# A minibinder for a bacterial polymerase beta nucleotidyltransferase domain-containing protein

Target sequence: MSNIFPEFDENGDLPVGIYEATLQEILERFGNGSLQRQLVSQRLKKIFRLAQSTNQLRRFIIYGSFVTDKQNPNDVDIFLVMGDDFDKKSLQGDVKRIFEHLESETDIGASIFWMLKSSVALDEKTFVEGWQIKRGRNRRGIVEVKINDSK

Starting binder sequence: NFRTYGLTEEEIEEIVDRFMKRVDKYGPISLERFKNDARAIAHMRYDMDYEEAEEGLIPVVEEYQERLRRR

Here is the predicted structure of the unmutated complex.
Amino acid sequence: MSNIFPEFDENGDLPVGIYEATLQEILERFGNGSLQRQLVSQRLKKIFRLAQSTNQLRRFIIYGSFVTDKQNPNDVDIFLVMGDDFDKKSLQGDVKRIFEHLESETDIGASIFWMLKSSVALDEKTFVEGWQIKRGRNRRGIVEVKINDSK
Amino acid sequence: NFRTYGLTEEEIEEIVDRFMKRVDKYGPISLERFKNDARAIAHMRYDMDYEEAEEGLIPVVEEYQERLRRR
């Protein structure tokens, strides 16, 4: 078992912070707690592969109930940062679907939002605050997939 | 000021100011790309789901376009 992730706090959340790990390490920690988590893990694997296939993936962030102690999260919440050469209109098939929020939600079971890297860079140090919603929700930890270009 | 379409006037200004800094540094992006990126901010920062963000973006888009015209 990996010790990359701290124990959940009293609310069932990761302590505030960004926890960077490989997809394998993330799935070992979060992907085995129930049949639903195993199903969501398969979706997550496919989504990561598709996002990587664009060659424009810069950050892959997982948040929401999947990275809490909730027994049966219904889906997975994903935020993607894409390189500024990324063009959704040039994509087809399943790769394009992960960038269409409503299709991803209904057909894949994932809530996916994304933005261009230059839009993120203008948010500077307050970018973490943007992940931890301004409108009064309790802040909680999020998980970032290490992007390995060794292939 | 008061809220329109689920975002306050201050929240609208915060979003548009962010993109105007980008415009000043790198030039404007297409309206389609602006809408996509602003929707992500509305979700992540202001706790809006996709439909709420689409409605909340109406005044954001109007303000962005007005600011571009004034440049």
């Amino acid at each position: 078992m990996s010790n990359i992730f701290p124990e959940f706090d009293e609310n069932g959340d990761l302590p505030v912070g960004i926890y960077e790990a490989t997809l394998q390490e993330i799935l070992e920690r979060f992907g085995n707690g129930s049949l639903q988590r195993q199903l969501v893990s398969q979706r997550l694997k496919k989504i990561f592969r598709l996002a990587q296939s664009t060659n424009q993936l810069r950050r892959f962030i997982i948040y929401g109930s999947f990275v809490t102690d909730k027994q049966n999260p219904n889906d997975v919440d994903i935020f993607l940062v894409m390189g500024d050469d990324f063009d959704k209109k040039s994509l087809q098939g399943d790769v394009k679907r992960i960038f269409e929020h409503l299709e991803s939600e209904t057909d894949i079971g994932a809530s996916i939002f994304w933005m261009l890297k230059s839009s993120v860079a203008l948010d500077e140090k307050t970018f973490v605050e943007g992940w931890q919603i301004k409108r009064g929700r309790n802040r909680r930890g999020i998980v970032e997939v290490k992007i390995n270009d060794s292939k | 000021n008061f809220r329109t379409y689920g975002l306050t006037e201050e929240e609208i200004e915060e979003i548009v100011d962010r993109f105007m800094k980008r415009v000043d540094k790198y030039g404007p992006i297409s309206l389609e790309r602006f809408k996509n990126d602003a929707r992500a901010i509305a979700h992540m920062r202001y706790d809006m789901d996709y439909e709420e963000a689409e409605e909340g973006l109406i005044p954001v888009v109007e303000e962005y376009q007005e600011r571009l015209r004034r440049r």

All structures and effects on binding described here are a prediction model's presumably reasonable guesses, and none has been measured.

## The binder's N-terminal loop

The first candidate changes Arg3 to Pro, and computed binding stays about level. Arg3 lies in the binder's opening loop, close to the like charge of target Arg135, whereas proline makes no lasting contact. Removing a possible repulsion brings no evident gain, and the starting design remains the parent sequence.

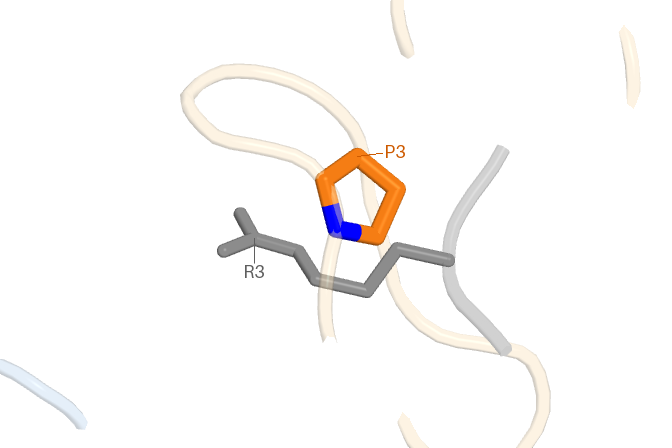
Arg3 to Pro, with the old binder laid onto the new pose and no target residue near enough to draw; close-ups show old side chains in gray, new ones in orange and target residues in blue. Only one of the repeated predictions is pictured each time, with dashes for its possible hydrogen bonds; the description keeps to bonds found in a majority of the models.

Gly6 to Ala, in the same loop, also leaves predicted binding essentially unchanged. The glycine backbone hydrogen-bonds to target Arg135, and alanine loses that bond. Elsewhere, binder His43 and Met44 gain packing around target Trp131 while other contacts drop away. The loop's hydrogen bond appears dispensable, and the substitution is not kept.

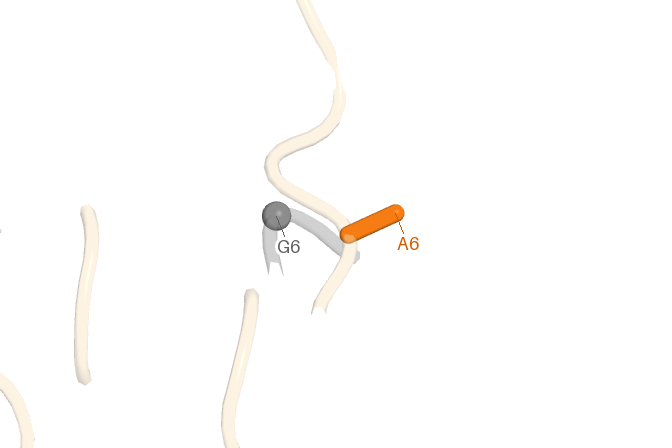
Gly6 to Ala, with no target residue close enough to be drawn.

## Helices 1 and 2 along the target's Phe113 to Phe127 stretch

Combining Arg3 to Ser, Phe19 to Trp and Ala40 to Lys gives a far poorer predicted binder. The model cannot place it on the target with confidence, so only the old contacts offer clues. Phe19 in helix 1 grazes target Ser119, and Ala40 in helix 2 sits against target Phe113 and Met115. A long, charged lysine plausibly fits badly on that hydrophobic surface, though the bulkier tryptophan could also be responsible. The parent sequence stays.

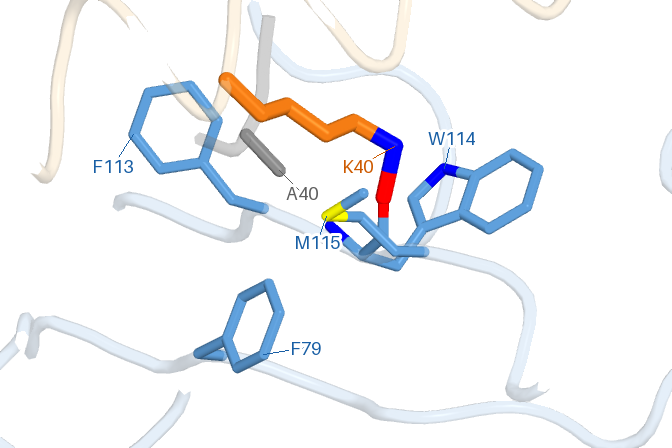
Ala40 to Lys, shown with target Phe79, Phe113, Trp114 and Met115.

With Arg18 to Tyr, Lys21 to Arg and Glu51 to Arg, computed binding goes up. In helix 1, position 18 trades a salt bridge with target Asp123 for a hydrogen bond to the backbone of target Ser119 and packing on Phe127. Arg21 rests on target Leu122, which the lysine only brushes. In helix 3, Arg51 reaches target Leu102, where the glutamate has no stable contact. Covering hydrophobic surface may be worth more here than an exposed salt bridge, although the three effects are not separated. This candidate becomes the parent sequence.

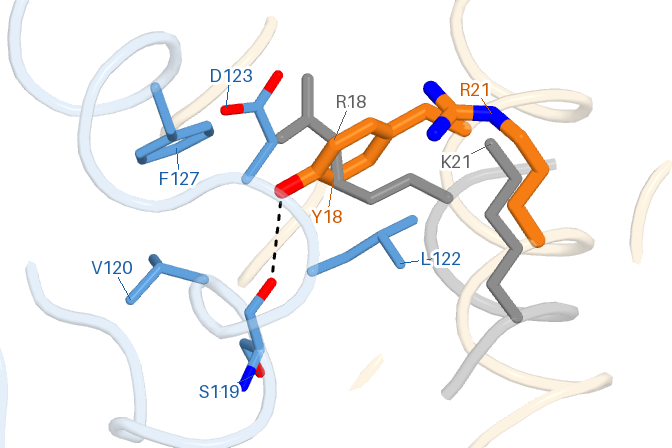
Arg18 to Tyr and Lys21 to Arg, shown with target Ser119, Val120, Leu122, Asp123 and Phe127.

Reverting Arg21 to Lys alone makes little difference to computed binding. The lysine loses most of the contact with target Leu122, while binder Tyr18 now packs on that leucine. This suggests that the preceding gain owes more to position 18 or 51. The parent sequence retains Arg21.

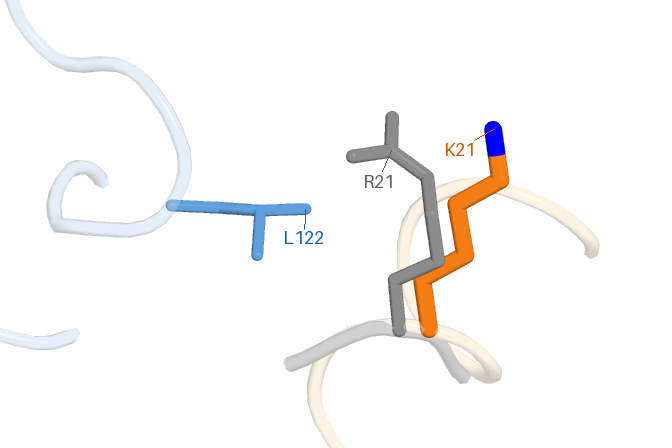
Arg21 to Lys, shown with target Leu122.

The candidate carrying Glu11 to Gln, Ile15 to Val and Arg33 to Lys is a better predicted binder. Positions 11 and 15 in helix 1 have no persistent target contact in either the parent sequence or the candidate. In helix 2, Arg33 hydrogen-bonds to target Ser118 and Ser119; Lys33 instead bonds to the backbone of target Phe86, keeping the packing on Leu116. Binder Arg22 picks up Ser118, so the lysine may leave it more room, but indirect effects from positions 11 and 15 remain possible. All three substitutions carry forward.

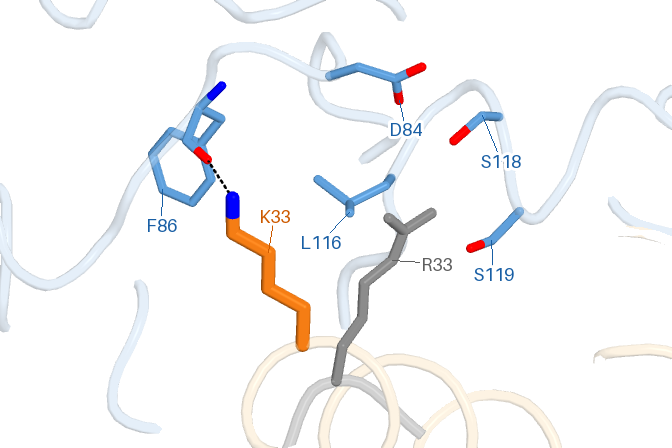
Arg33 to Lys, shown with target Asp84, Phe86, Leu116, Ser118 and Ser119.

Computed binding goes down sharply with Phe19 to Gln, Asn36 to Ile and Arg39 to Val. Asn36 in helix 2 packs on target Trp114 and hydrogen-bonds to it, including to its backbone, which an isoleucine side chain cannot do. The binder adopts a different pose, with Ile36 on target Phe127, Gly130 and Trp131. Val39 lies on target Met115 and Phe127, whereas Arg39 only skims Phe113, and Gln19 loses the faint contact with target Ser119. Asn36 may help fix the binder's position, though losing Phe19 could also disturb its fold. None of these is adopted.

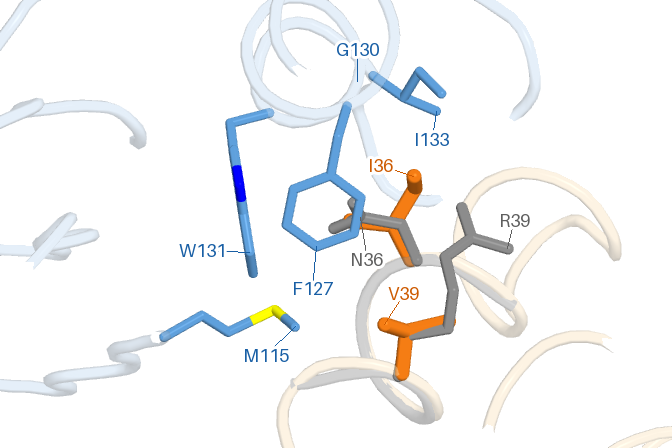
Asn36 to Ile and Arg39 to Val, with the old binder laid onto the new pose, shown with target Met115, Phe127, Gly130, Trp131 and Ile133.

Ile41 to Phe, on its own, yields a better predicted binder. Isoleucine at this helix 2 position packs on target Met115 and Phe127, while phenylalanine packs only on Phe127. The contacts alone do not explain the gain, but an aromatic ring may fit against the target's ring more snugly than a branched side chain does. Phe41 joins the parent sequence.

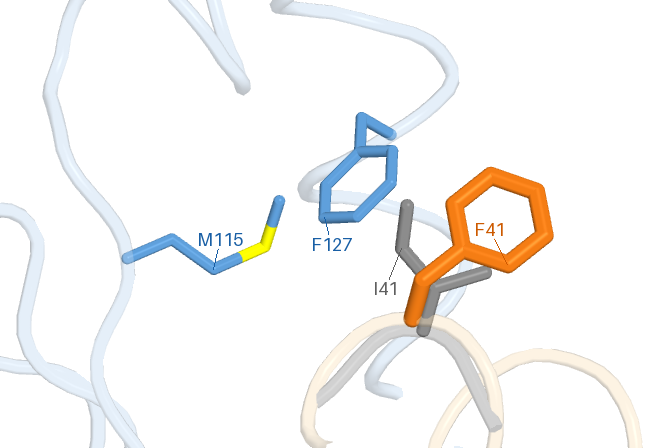
Ile41 to Phe, shown with target Met115 and Phe127.

Tyr26 to Thr, Phe41 to Val and Asp47 to Leu together make a much poorer predicted binder, for which no reliable pose emerges. In the parent sequence, Tyr26 in helix 1 covers target Ser118 and Ala121, Phe41 meets target Phe127, and the loop residue Asp47 hardly reaches target Ile133. Replacing both rings with short, branched side chains probably removes useful packing, although no single substitution can be blamed. The candidate is dropped.

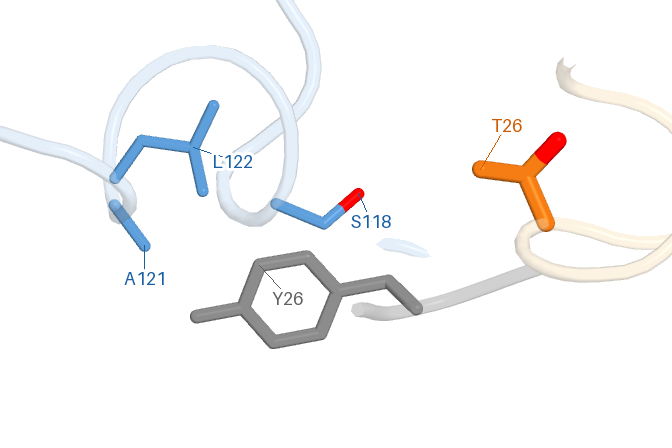
Tyr26 to Thr, with the variant laid onto the earlier design's pose, shown with target Ser118, Ala121 and Leu122.

## Binder position 22 and the target's Ser118 and Ser119

For Arg22 to Asn, Ile29 to His and Tyr50 to Asn, computed binding goes down steeply. Arg22 in helix 1 hydrogen-bonds to target Ser118 and Ser119 and packs on both and on Leu122. The shorter asparagine keeps Leu122 and bonds to the Ser118 backbone, but loses Ser119. His29, in the loop after helix 1, keeps target Leu116 and adds Asp84 and a hydrogen bond to Ser118. Asn50 in helix 3 keeps target His101 and Leu102, adding Phe113 and a hydrogen bond to Glu105. These new contacts apparently do not make up for what is lost, which includes binder Lys33's bond to target Phe86. The parent sequence stands.

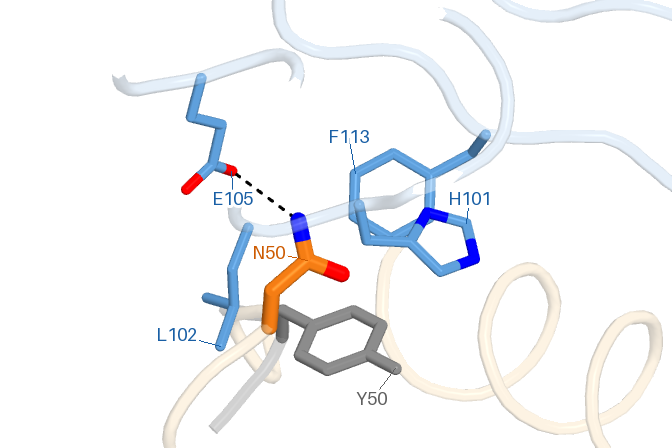
Tyr50 to Asn, shown with target His101, Leu102, Glu105 and Phe113.

A candidate with Arg22 to Leu, Asn36 to Asp and Phe41 to Met is a far poorer predicted binder. Leu22 still packs on target Ser119 and Leu122, but its side chain cannot form hydrogen bonds. Asp36 leaves target Trp114 for a salt bridge with Lys88, and Met41 stays on target Phe127 without an aromatic ring. The loss of hydrogen bonds at both 22 and 36 is a likely contributor, and these substitutions are discarded.

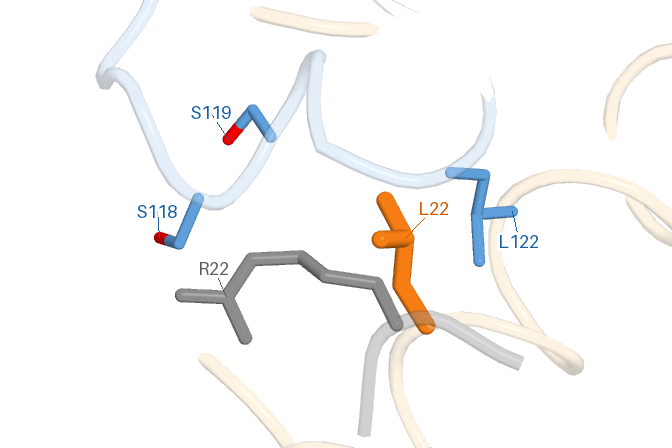
Arg22 to Leu, shown with target Ser118, Ser119 and Leu122.

Tyr18 to Trp, Arg22 to Glu and Ile29 to Thr send computed binding a long way down. Trp18 holds on to target Phe127 but loses Leu122 and the bond to the Ser119 backbone. Glu22 abandons both target serines, packing on Leu122 and bonding to its backbone, and Thr29 no longer reaches target Leu116. Binder Asn36 also loses a hydrogen bond to target Trp114. Helix 1 seems to lose its hold on the serines, and the parent sequence is unchanged.

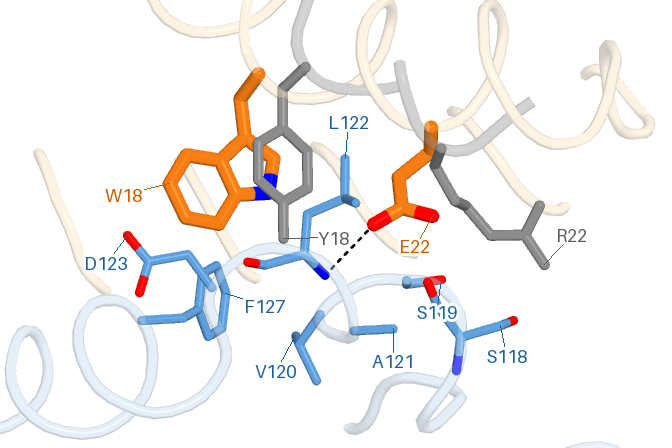
Arg22 to Glu and Tyr18 to Trp, shown with target Ser118, Ser119, Val120, Ala121, Leu122, Asp123 and Phe127.

Arg22 to Tyr, Ile29 to Met and Ala40 to Met produce a much poorer predicted binder. Tyr22 lies against both target serines without hydrogen-bonding to them, and Met29 gives up target Leu116 for a glancing contact with Ser119. Met40 adds target Phe79 and Phe127 to the Phe113, Met115 and Trp131 that alanine touches, yet binder Tyr18 loses its packing on target Ser119, Leu122 and Phe127. The larger residues at 22 or 40 may push helix 1 away. This candidate is also set aside.

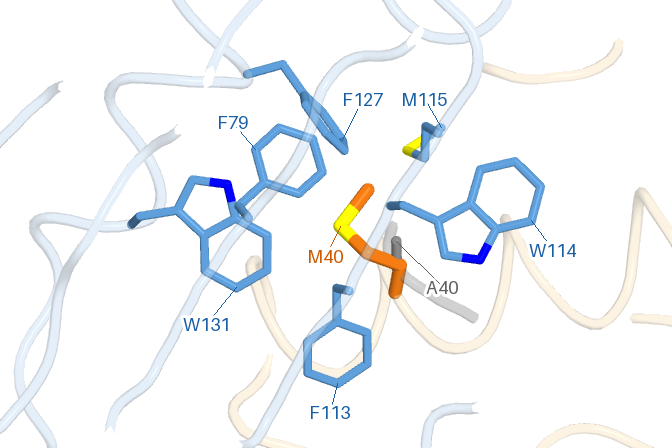
Ala40 to Met, shown with target Phe79, Phe113, Trp114, Met115, Phe127 and Trp131.

## Binder positions 17 to 21 and the target's aromatic patch

Arg21 to Lys, tried in the current parent sequence, leaves computed binding about where it is. Contact with target Leu122 again becomes marginal, so either basic residue seems acceptable here. Arg21 stays.

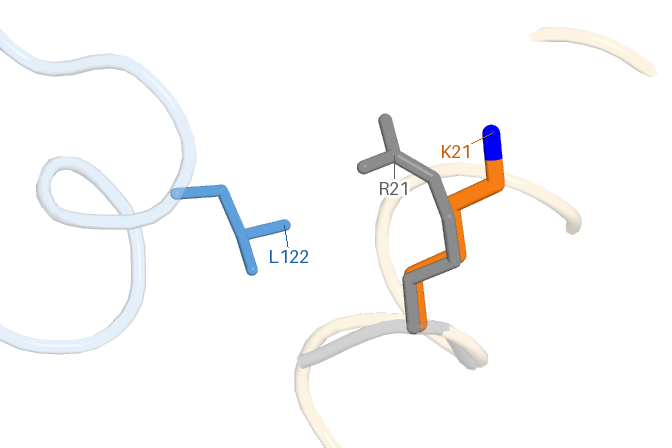
Arg21 to Lys, shown beside target Leu122.

With Asp17 to Ser, the candidate is an equally good predicted binder, or nearly so. Neither side chain at this helix 1 position makes a sustained contact with the target, which fits the lack of effect. The parent sequence keeps Asp17.

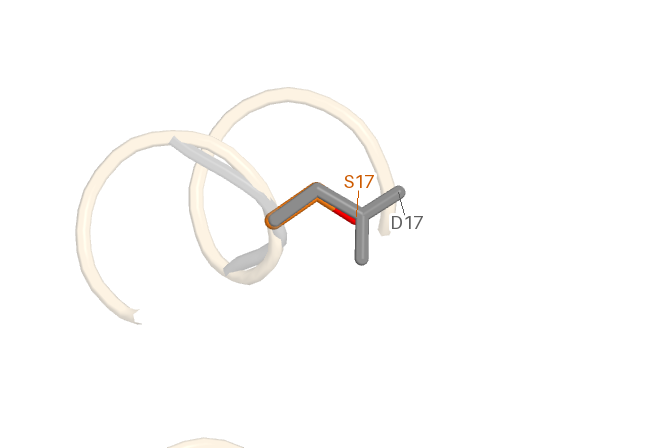
Asp17 to Ser, with no target residue near enough to appear.

Under Tyr18 to Phe, Ala40 to Leu and Phe41 to Met, computed binding goes down by a wide margin, and the model finds no convincing placement. Phenylalanine lacks the hydroxyl that presumably bonds Tyr18 to the backbone of target Ser119. Leucine adds bulk where Ala40 meets target Phe113, Met115 and Trp131, and methionine removes the ring facing target Phe127. Any of these could matter, even though each looks chemically mild, and none is kept.

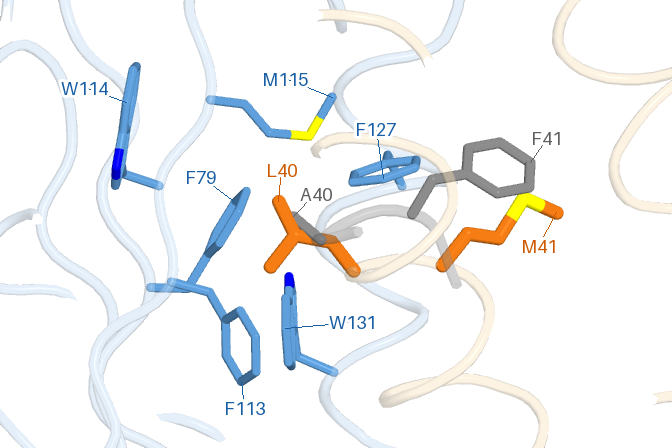
Ala40 to Leu and Phe41 to Met, shown with target Phe79, Phe113, Trp114, Met115, Phe127 and Trp131.

## What the target wants from a binder

The best design carries Glu11 to Gln, Ile15 to Val, Arg18 to Tyr, Lys21 to Arg, Arg33 to Lys, Ile41 to Phe and Glu51 to Arg. It is a far better predicted binder than the starting design, and its interface is modelled with confidence.

Final binder sequence: NFRTYGLTEEQIEEVVDYFMRRVDKYGPISLEKFKNDARAFAHMRYDMDYREAEEGLIPVVEEYQERLRRR

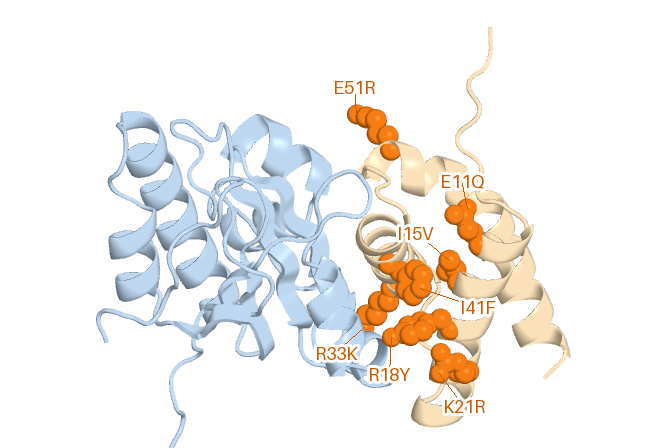
The whole final complex, with the target in pale blue, the binder in pale orange and the side chains that differ from the start as orange spheres.

The predictions favor aromatic binder residues against target Phe127: phenylalanine at 41, the only gain traced to a single substitution, and tyrosine at 18, which also bonds to the Ser119 backbone. Beside them, they favor a small alanine at 40, with His43 and Met44 covering target Trp131. Around this hydrophobic center, the preferred polar residues are Arg22 on target Ser118 and Ser119, Lys33 on the Phe86 backbone, Asn36 on Trp114, and Asp37 on Ser119 and the Leu116 backbone. At the edges, binder Tyr26 packs on target Ser118 and Ala121, Ile29 on Leu116, and Tyr50 and Arg51 on Leu102.

The predictions argue against enlarging Ala40, removing the ring at 41, or replacing Arg22, Ile29 or Asn36, although each of these changes is tried only alongside others. Binder positions 3, 6, 17 and 21 tolerate the single substitutions tried there. An extra contact or salt bridge is no guarantee of better computed binding, especially when it displaces the hydrogen bonds to target Trp114, Ser118 and Ser119.